# Designing an antibody Fv against 3-dehydroquinate dehydratase

A phenylalanine on a helix, set among charged neighbors, is the most distinctive residue of this site on Bacillus cereus 3-dehydroquinate dehydratase. All structures and binding outcomes here are computed, not measured at the bench.

Target: MKKVLLVNGPNLNRLGVREVNVYGKGTLATLEADMKQEAETMGVELECFQSNHEGAIIDRIHEAEDIYEGIILNPGAFTHYSYAIRDAIASISIPVIEVHISNIHQRESFRHESVTAAVCAGQIVGFGFYGYKLALFALMEKLREA

Starting Fv: VH: QVQLQESGPGLVKPSETLSLTCTVSGFSVSDSDLHWVRQAPGKGLEWLGVIDGGDETIYNTPFTSRLTISVDTSKNQFSLKLSSVTAADTAVYYCARLDDDGFSHWGQGTLVTVSS VL: EIVLTQSPDFQSVTPKEKVTITCRASQSVKNYLHWYQQKPDQSPKLLIKHASELQSGIPSRFSGSGSGTDFTLTINSLEAEDAATYYCQQTNHALLTFGQGTKLEIK

Predicted complex (target, then binder):
């Protein structure tokens, strides 16, 4: 059974805390549950990790190389300026798919550049929580081709 | 008409949490990149961080362990919390909206003094 | 981190003179360099976006130029109301930064 790690960066643990509940807005917990269910239907074991700390994310990426076949990563704010996370991704041999809930290219100029995307296997932006499912499908296809 | 207005206590004791709210009108907090900027007395402008409508935040490096920016869409507000404050955190705090790379709309600023 | 260094820190100027303020970035910020005016006890006021784009309601005596790392704000005929502190600011790189400021006073 293939194992995949889902990593969410800074402040993604606060999804849904804004009390936006009219249409069932997702939380981190509901995202993780939905993703684990999707992974089960594909015969994949998905583990989830979230941290607001750059070093914890780096350590978890390093550890993942020996445990998982791939990573789905939303680096949060670190997307735009963490060369340390970029270097961590570049140092491992398993594929990383970068995900963003919003379309970062429709935002202000400082959000357009991802310093991590160049070392990832791909990037998915602008599909909300569904982008994580798309990333899982993309990752499984990359692993099949190997 | 776009307006931003800061509110909160003007005096905070050392080691406690500074907490401010920015109330906005003329636009939805979910539609913009909303920033906090501060200015210590007699000093220049210092960018603290940003939150967008998707709850993604970016904090300036010195503040990553102490700063929380959040939104409340039901009240059309966004907020700043800065923990473990010292006298160095005494400043005028501004909320501002970034529009096509320019801070075209600012609150009037609120002075927060950190003193025992 | 992108450091923006303004020159001069302070200048005492005579009305109707041409004033030039420079801003140098530690790395290229392309044209994502913006200028603000701040008078005492007031919020900053956006003057120029994207190095040279004069904002609505700003007098035409203000102009901006430059790209990459070297930028200039020019006031072509200084008026008394222009006594203020001026800041450059960049949005090309995350962790937005301001220059240290240039204070203009009227002689």
């Amino acid at each position: 059974m293939k194992k995949v790690l889902l990593v969410n960066g800074p402040n993604l643990n606060r999804l849904g805390v804004r009390e936006v509940n009219v249409y069932g807005k997702g939380t981190l917990a509901t995202l993780e549950a939905d993703m684990k269910q999707e992974a089960e239907t594909m015969g994949v074991e998905l583990e989830c990790f979230q941290s607001n700390h750059e070093g914890a994310i780096i350590d978890r990426i390093h550890e993942a190389e020996d445990i998982y076949e791939g990573i789905i990563l939303n680096p949060g704010a670190f997307t735009h300026y963490s060369y340390a996370i970029r270097d961590a991704i570049a140092s491992i041999s398993i594929p990383v798919i970068e995900v963003h809930i919003s379309n970062i290219h429709q935002r202000e100029s400082f959000r357009h550049e991802s310093v991590t995307a160049a070392v990832c296997a791909g990037q998915i932006v602008g599909f909300g929580f569904y982008g994580y499912k798309l990333a899982l499908f993309a990752l499984m296809e990359k692993l099949r081709e190997a | 008409q776009v307006q931003l207005q800061e509110s909160g206590p003007g005096l905070v004791k050392p080691s406690e949490t500074l907490s401010l709210t920015c109330t906005v009108s003329g636009f939805s907090v979910s539609d913009s990149d909303l920033h906090w900027v501060r200015q210590a007395p007699g000093k220049g402008l210092e960018w603290l961080g940003v939150i967008d409508g998707g709850d993604e935040t970016i904090y300036n490096t010195p503040f990553t362990s102490r700063l929380t920016i959040s939104v409340d869409t039901s009240k059309n507000q966004f907020s700043l919390k800065l923990s473990s404050v010292t006298a160095a955190d005494t400043a005028v705090y501004y909320c501002a909206r970034l529009d096509d790379d320019g801070f075209s709309h600012w609150g009037q600023g609120t002075l927060v003094t950190v003193s025992s | 981190e992108i450091v923006l260094t303004q020159s001069p820190d302070f200048q005492s100027v005579t009305p109707k003179e041409k004033v030039t303020i420079t801003c140098r970035a530690s790395q290229s910020v392309k044209n994502y360099l913006h200028w603000y005016q701040q008078k005492p006890d007031q919020s900053p006021k956006l003057l120029i976006k994207h190095a040279s784009e004069l904002q609505s309601g700003i007098p035409s005596r203000f102009s901006g130029s430059g790209s990459g790392t070297d930028f200039t704000l020019t006031i072509n005929s200084l008026e008394a109301e222009d006594a203020a502190t001026y800041y450059c600011q960049q949005t090309n790189h995350a962790l937005l930064t301001f220059g240290q400021g240039t204070k203009l006073e009227i002689k």

H: and L: mark the antibody's heavy and light chains, and target residues have no prefix. Numbering is sequential along each chain, not Kabat or IMGT. Each variant is built on and compared with the reference, the best design so far.

## D to G at position H:52 and E to D at position H:56

Both changes are in CDR-H2. The starting Fv has no reliable pose, so the old contacts are unknown. The variant comes out ahead in the prediction and becomes the reference.

H:D56 forms salt bridges with R107 and R111, plus a backbone hydrogen bond to R111, while H:G52 only grazes them. Smaller residues may let the loop approach the arginines, but neither change can be credited alone.

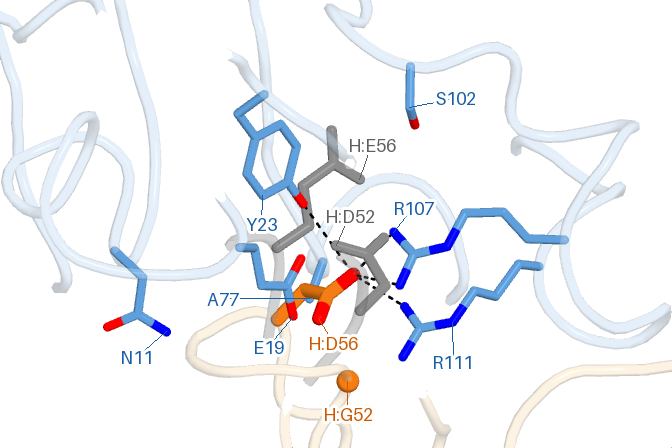
D to G at H:52 and E to D at H:56, with old side chains gray, new ones orange, and target residues, including R107 and R111, blue. Throughout, dashed lines are the polar contacts of just the one model drawn; the text follows the consensus of the predictions, so the two can differ.

## D to E at position H:33

In CDR-H1, H:D33 makes salt bridges with the same arginines and rests against E108. With glutamate, the modelled interface improves, and the change is kept.

H:E33 retains those contacts and adds packing against R111, although H:D101 loses a hydrogen bond to the S109 backbone. The extra methylene probably gives a snugger fit with the same charge.

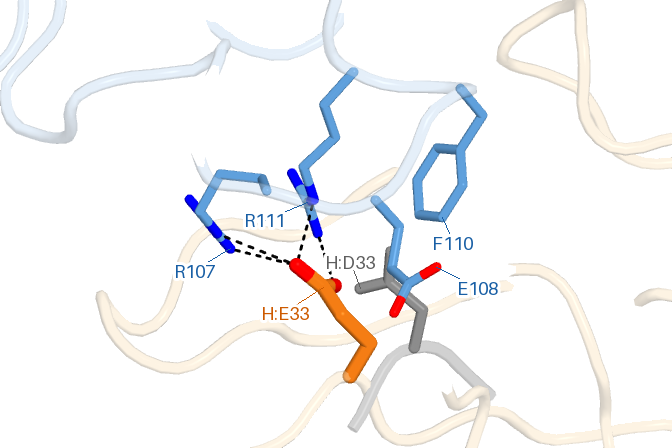
D to E at H:33, with R107, E108 and R111.

## A to V at position L:94

L:A94, in CDR-L3, sits against H80. Valine underperforms in silico, so alanine stays.

The new side chain reaches Y81 as well, and CDR-H2 gains backbone hydrogen bonds to R18 and E19. However, H:T57 loses N11, H:I58 loses A77, and L:T91 loses its backbone bond with F110. The added bulk seems to shift the whole Fv.

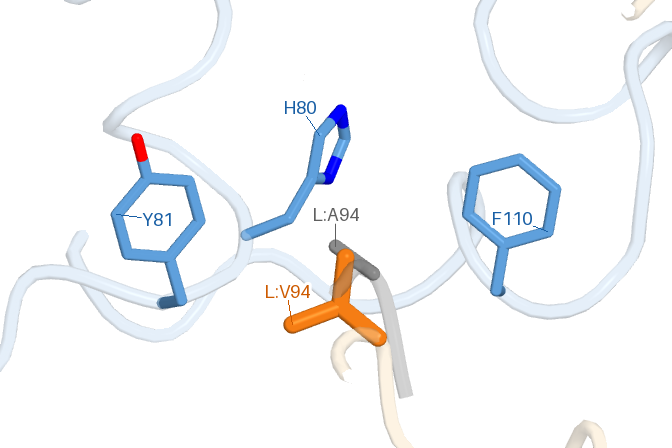
A to V at L:94, with H80, Y81 and F110.

## G to K at position H:52

Lysine replaces the glycine that brushes R107 and R111. The calculation strongly disfavors this variant.

No dependable pose emerges. A long, positive side chain plausibly both crowds and repels the arginines.

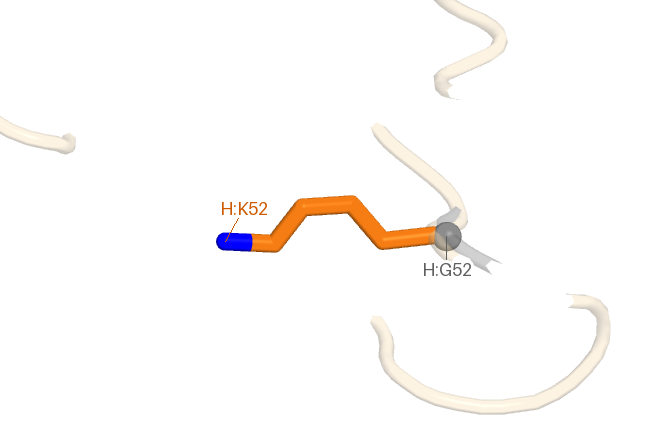
G to K at H:52, with the old binder overlaid on the new pose and no target residue near enough to draw.

## T to I at position L:91

L:T91, in CDR-L3, shares a backbone-to-backbone hydrogen bond with F110. The modelled interface deteriorates with isoleucine.

Packing against F110 replaces that bond, and CDR-H2 picks up contacts with L12 and R18 on the target. The larger side chain may push the two backbones out of alignment.

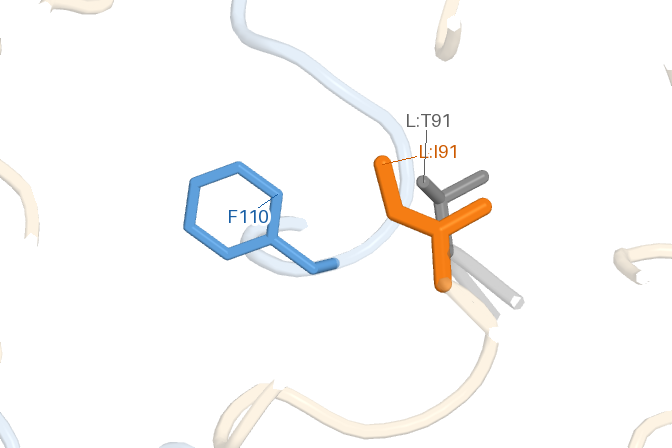
T to I at L:91, beside F110.

## G to L at position H:52

Leucine puts an uncharged side chain where glycine skims the arginine pair. It comes out far behind in the prediction.

Again the Fv cannot be placed reliably. Since leucine and lysine fare alike, lack of room is a likelier explanation than charge alone.

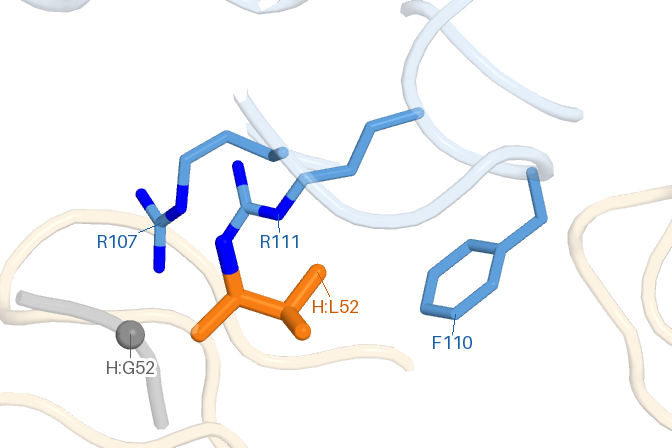
G to L at H:52, with R107, F110 and R111.

## A to S at position L:94

This change adds a hydroxyl to the alanine touching H80. Serine is disfavored by the calculation.

L:S94 lies against F110 instead, and L:L95 loses Y81, while the heavy chain gains contacts with R18 and E19. Taken with valine, this suggests a spot suited to something both small and nonpolar.

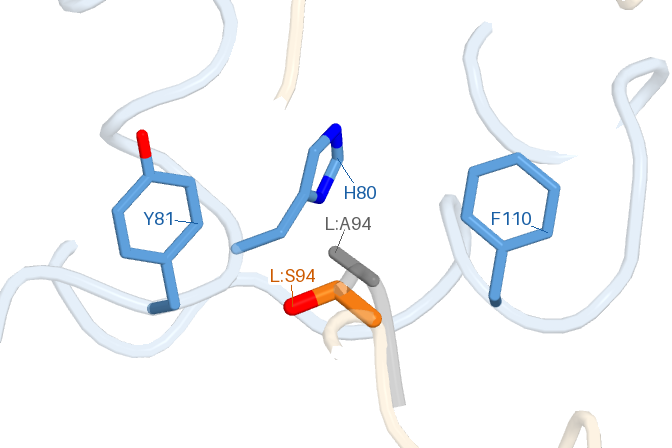
A to S at L:94, with H80, Y81 and F110.

## G to W at position H:52 and D to W at position H:56

Tryptophans replace the glycine beside R107 and R111 and the aspartate that bridges them. In silico, the pair underperforms badly.

The pose is too uncertain to read contacts from. Crowding and the loss of a carboxylate are both plausible causes, and this variant cannot separate them.

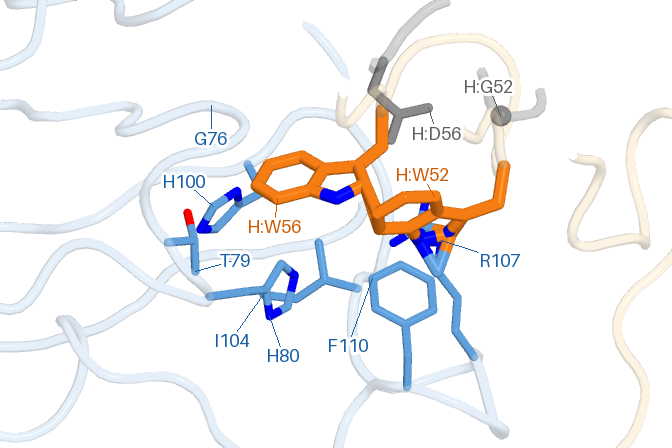
G to W at H:52 and D to W at H:56, with target residues including H80, R107 and F110.

## T to F at position H:57

H:T57, in CDR-H2, hydrogen-bonds to N11. The prediction is about level, and the reference keeps threonine.

The ring packs against N11, and H:G53 gains backbone bonds to Y23 and R107. Meanwhile H:I58 loses A77, and H:D31 nears the like-charged E19. Gains and losses may simply cancel.

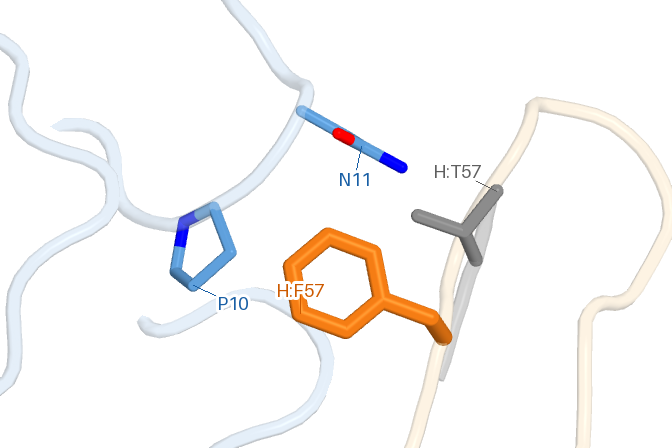
T to F at H:57, with P10 and N11.

## T to W at position L:91

Tryptophan takes the place of the threonine whose backbone pairs with F110. The modelled interface deteriorates sharply.

No trustworthy pose remains. Isoleucine was costly and tryptophan is more so, which points to limited space here.

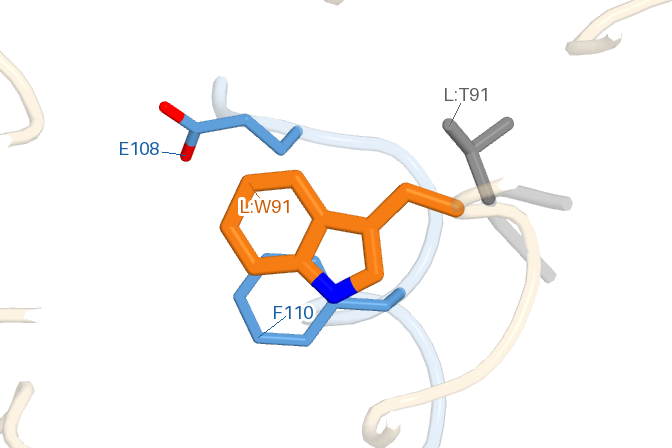
T to W at L:91, with E108 and F110.

## S to D at position H:104

H:S104, in CDR-H3, has no consistent contact with the target. Aspartate is favored by the calculation and joins the reference.

It makes no steady contact either. Elsewhere, framework residue H:T61 meets Y81, and H:D99 approaches the like-charged E108. These contacts do not clearly explain the gain.

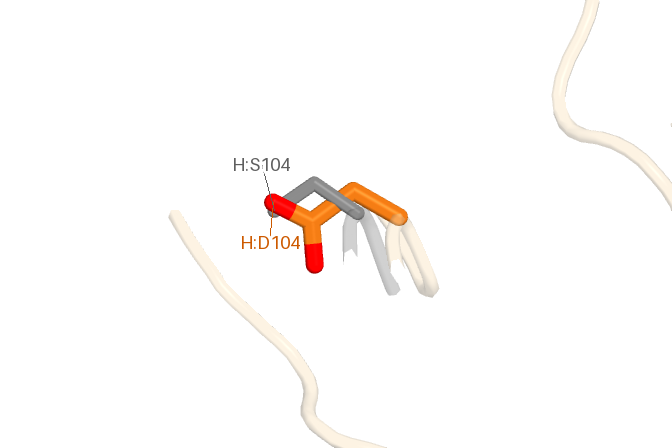
S to D at H:104, with no target residue near enough to draw.

## G to E at position H:54

H:G54, in CDR-H2, makes only glancing contact with R107. Glutamate performs about the same in silico and is not carried forward.

It packs against V22, Y23 and R107, hydrogen-bonds to Y23 and S102, and forms a salt bridge with R107. Yet H:T61 and L:L95 both lose Y81, so gains on one side may be paid for on the other.

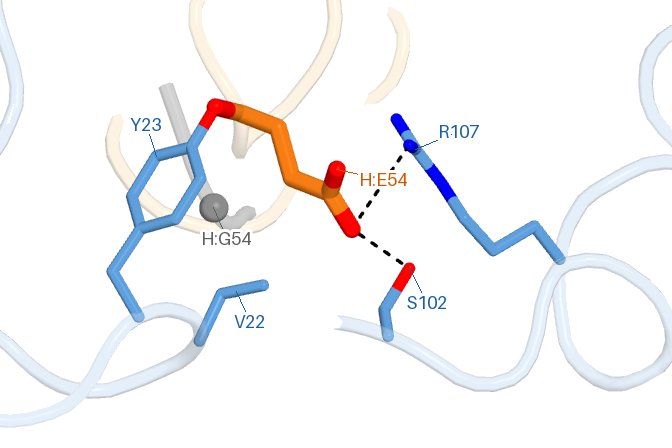
G to E at H:54, with V22, Y23, S102 and R107.

## E to D at position H:33 and D to K at position H:99

H:E33 bridges both arginines and packs against E108 and R111, while H:D99, in CDR-H3, lies near the negative E108. Together the changes come out far behind in the prediction.

H:D33 keeps the salt bridges but loses the packing, and H:K99 hardly reaches E108. Contacts with A77, H80 and Y81 are lost elsewhere. Aspartate at H:33 was already the less favored option, so it probably contributes, but the lysine is never tested alone.

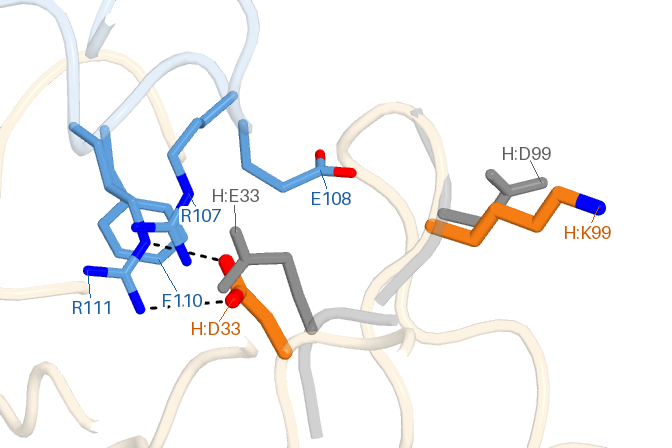
E to D at H:33 and D to K at H:99, with R107, E108 and R111.

## E to T at position L:53

L:E53, in CDR-L2, makes no lasting target contact. The calculation shows no real preference, and the reference stands.

Threonine also stays clear of the target, which may explain the tie, although H:D55 and H:S70 gain contacts with R18.

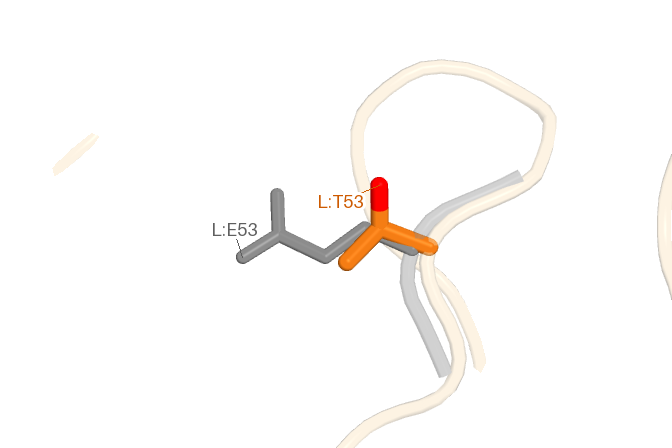
E to T at L:53, with no target residue within drawing range.

## The final design and what the target wants

The best design is the H:104 variant, combining H:E33, H:G52, H:D56 and H:D104. It far outperforms the start in silico, though its predicted interface is only moderately confident.

Final Fv: VH: QVQLQESGPGLVKPSETLSLTCTVSGFSVSDSELHWVRQAPGKGLEWLGVIGGGDDTIYNTPFTSRLTISVDTSKNQFSLKLSSVTAADTAVYYCARLDDDGFDHWGQGTLVTVSS VL: EIVLTQSPDFQSVTPKEKVTITCRASQSVKNYLHWYQQKPDQSPKLLIKHASELQSGIPSRFSGSGSGTDFTLTINSLEAEDAATYYCQQTNHALLTFGQGTKLEIK

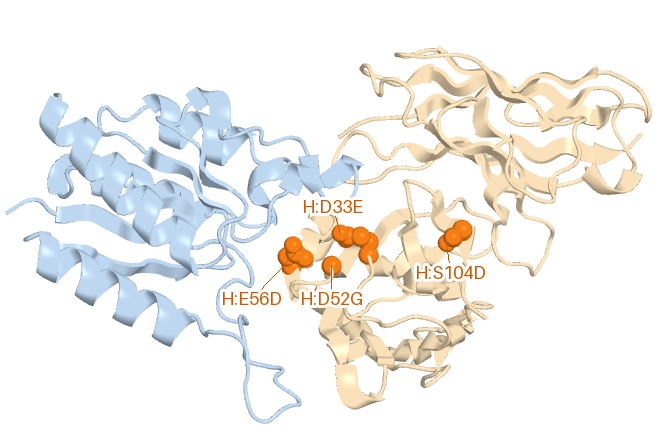
The final complex, with the target pale blue, the binder pale orange, and side chains that differ from the start as orange spheres.

The predictions favor acidic side chains facing R107 and R111: glutamate at H:33 and aspartate at H:56, with glycine leaving room at H:52. F110 takes a largely nonpolar cradle of H:H35, H:V50, H:I58, H:L98, L:A94 and L:L96, plus a backbone bond with L:T91. Alanine at L:94 suits H80, while H:I58, H:T61 and L:L95 cover Y81. Aspartate at H:104 is favored for unclear reasons.

The calculations argue against bulk at H:52 or L:91, against a larger or more polar residue at L:94, and against pairing a shorter acid at H:33 with lysine at H:99. New contacts bring no predicted benefit in the variants that give up existing ones with A77, Y81 or F110.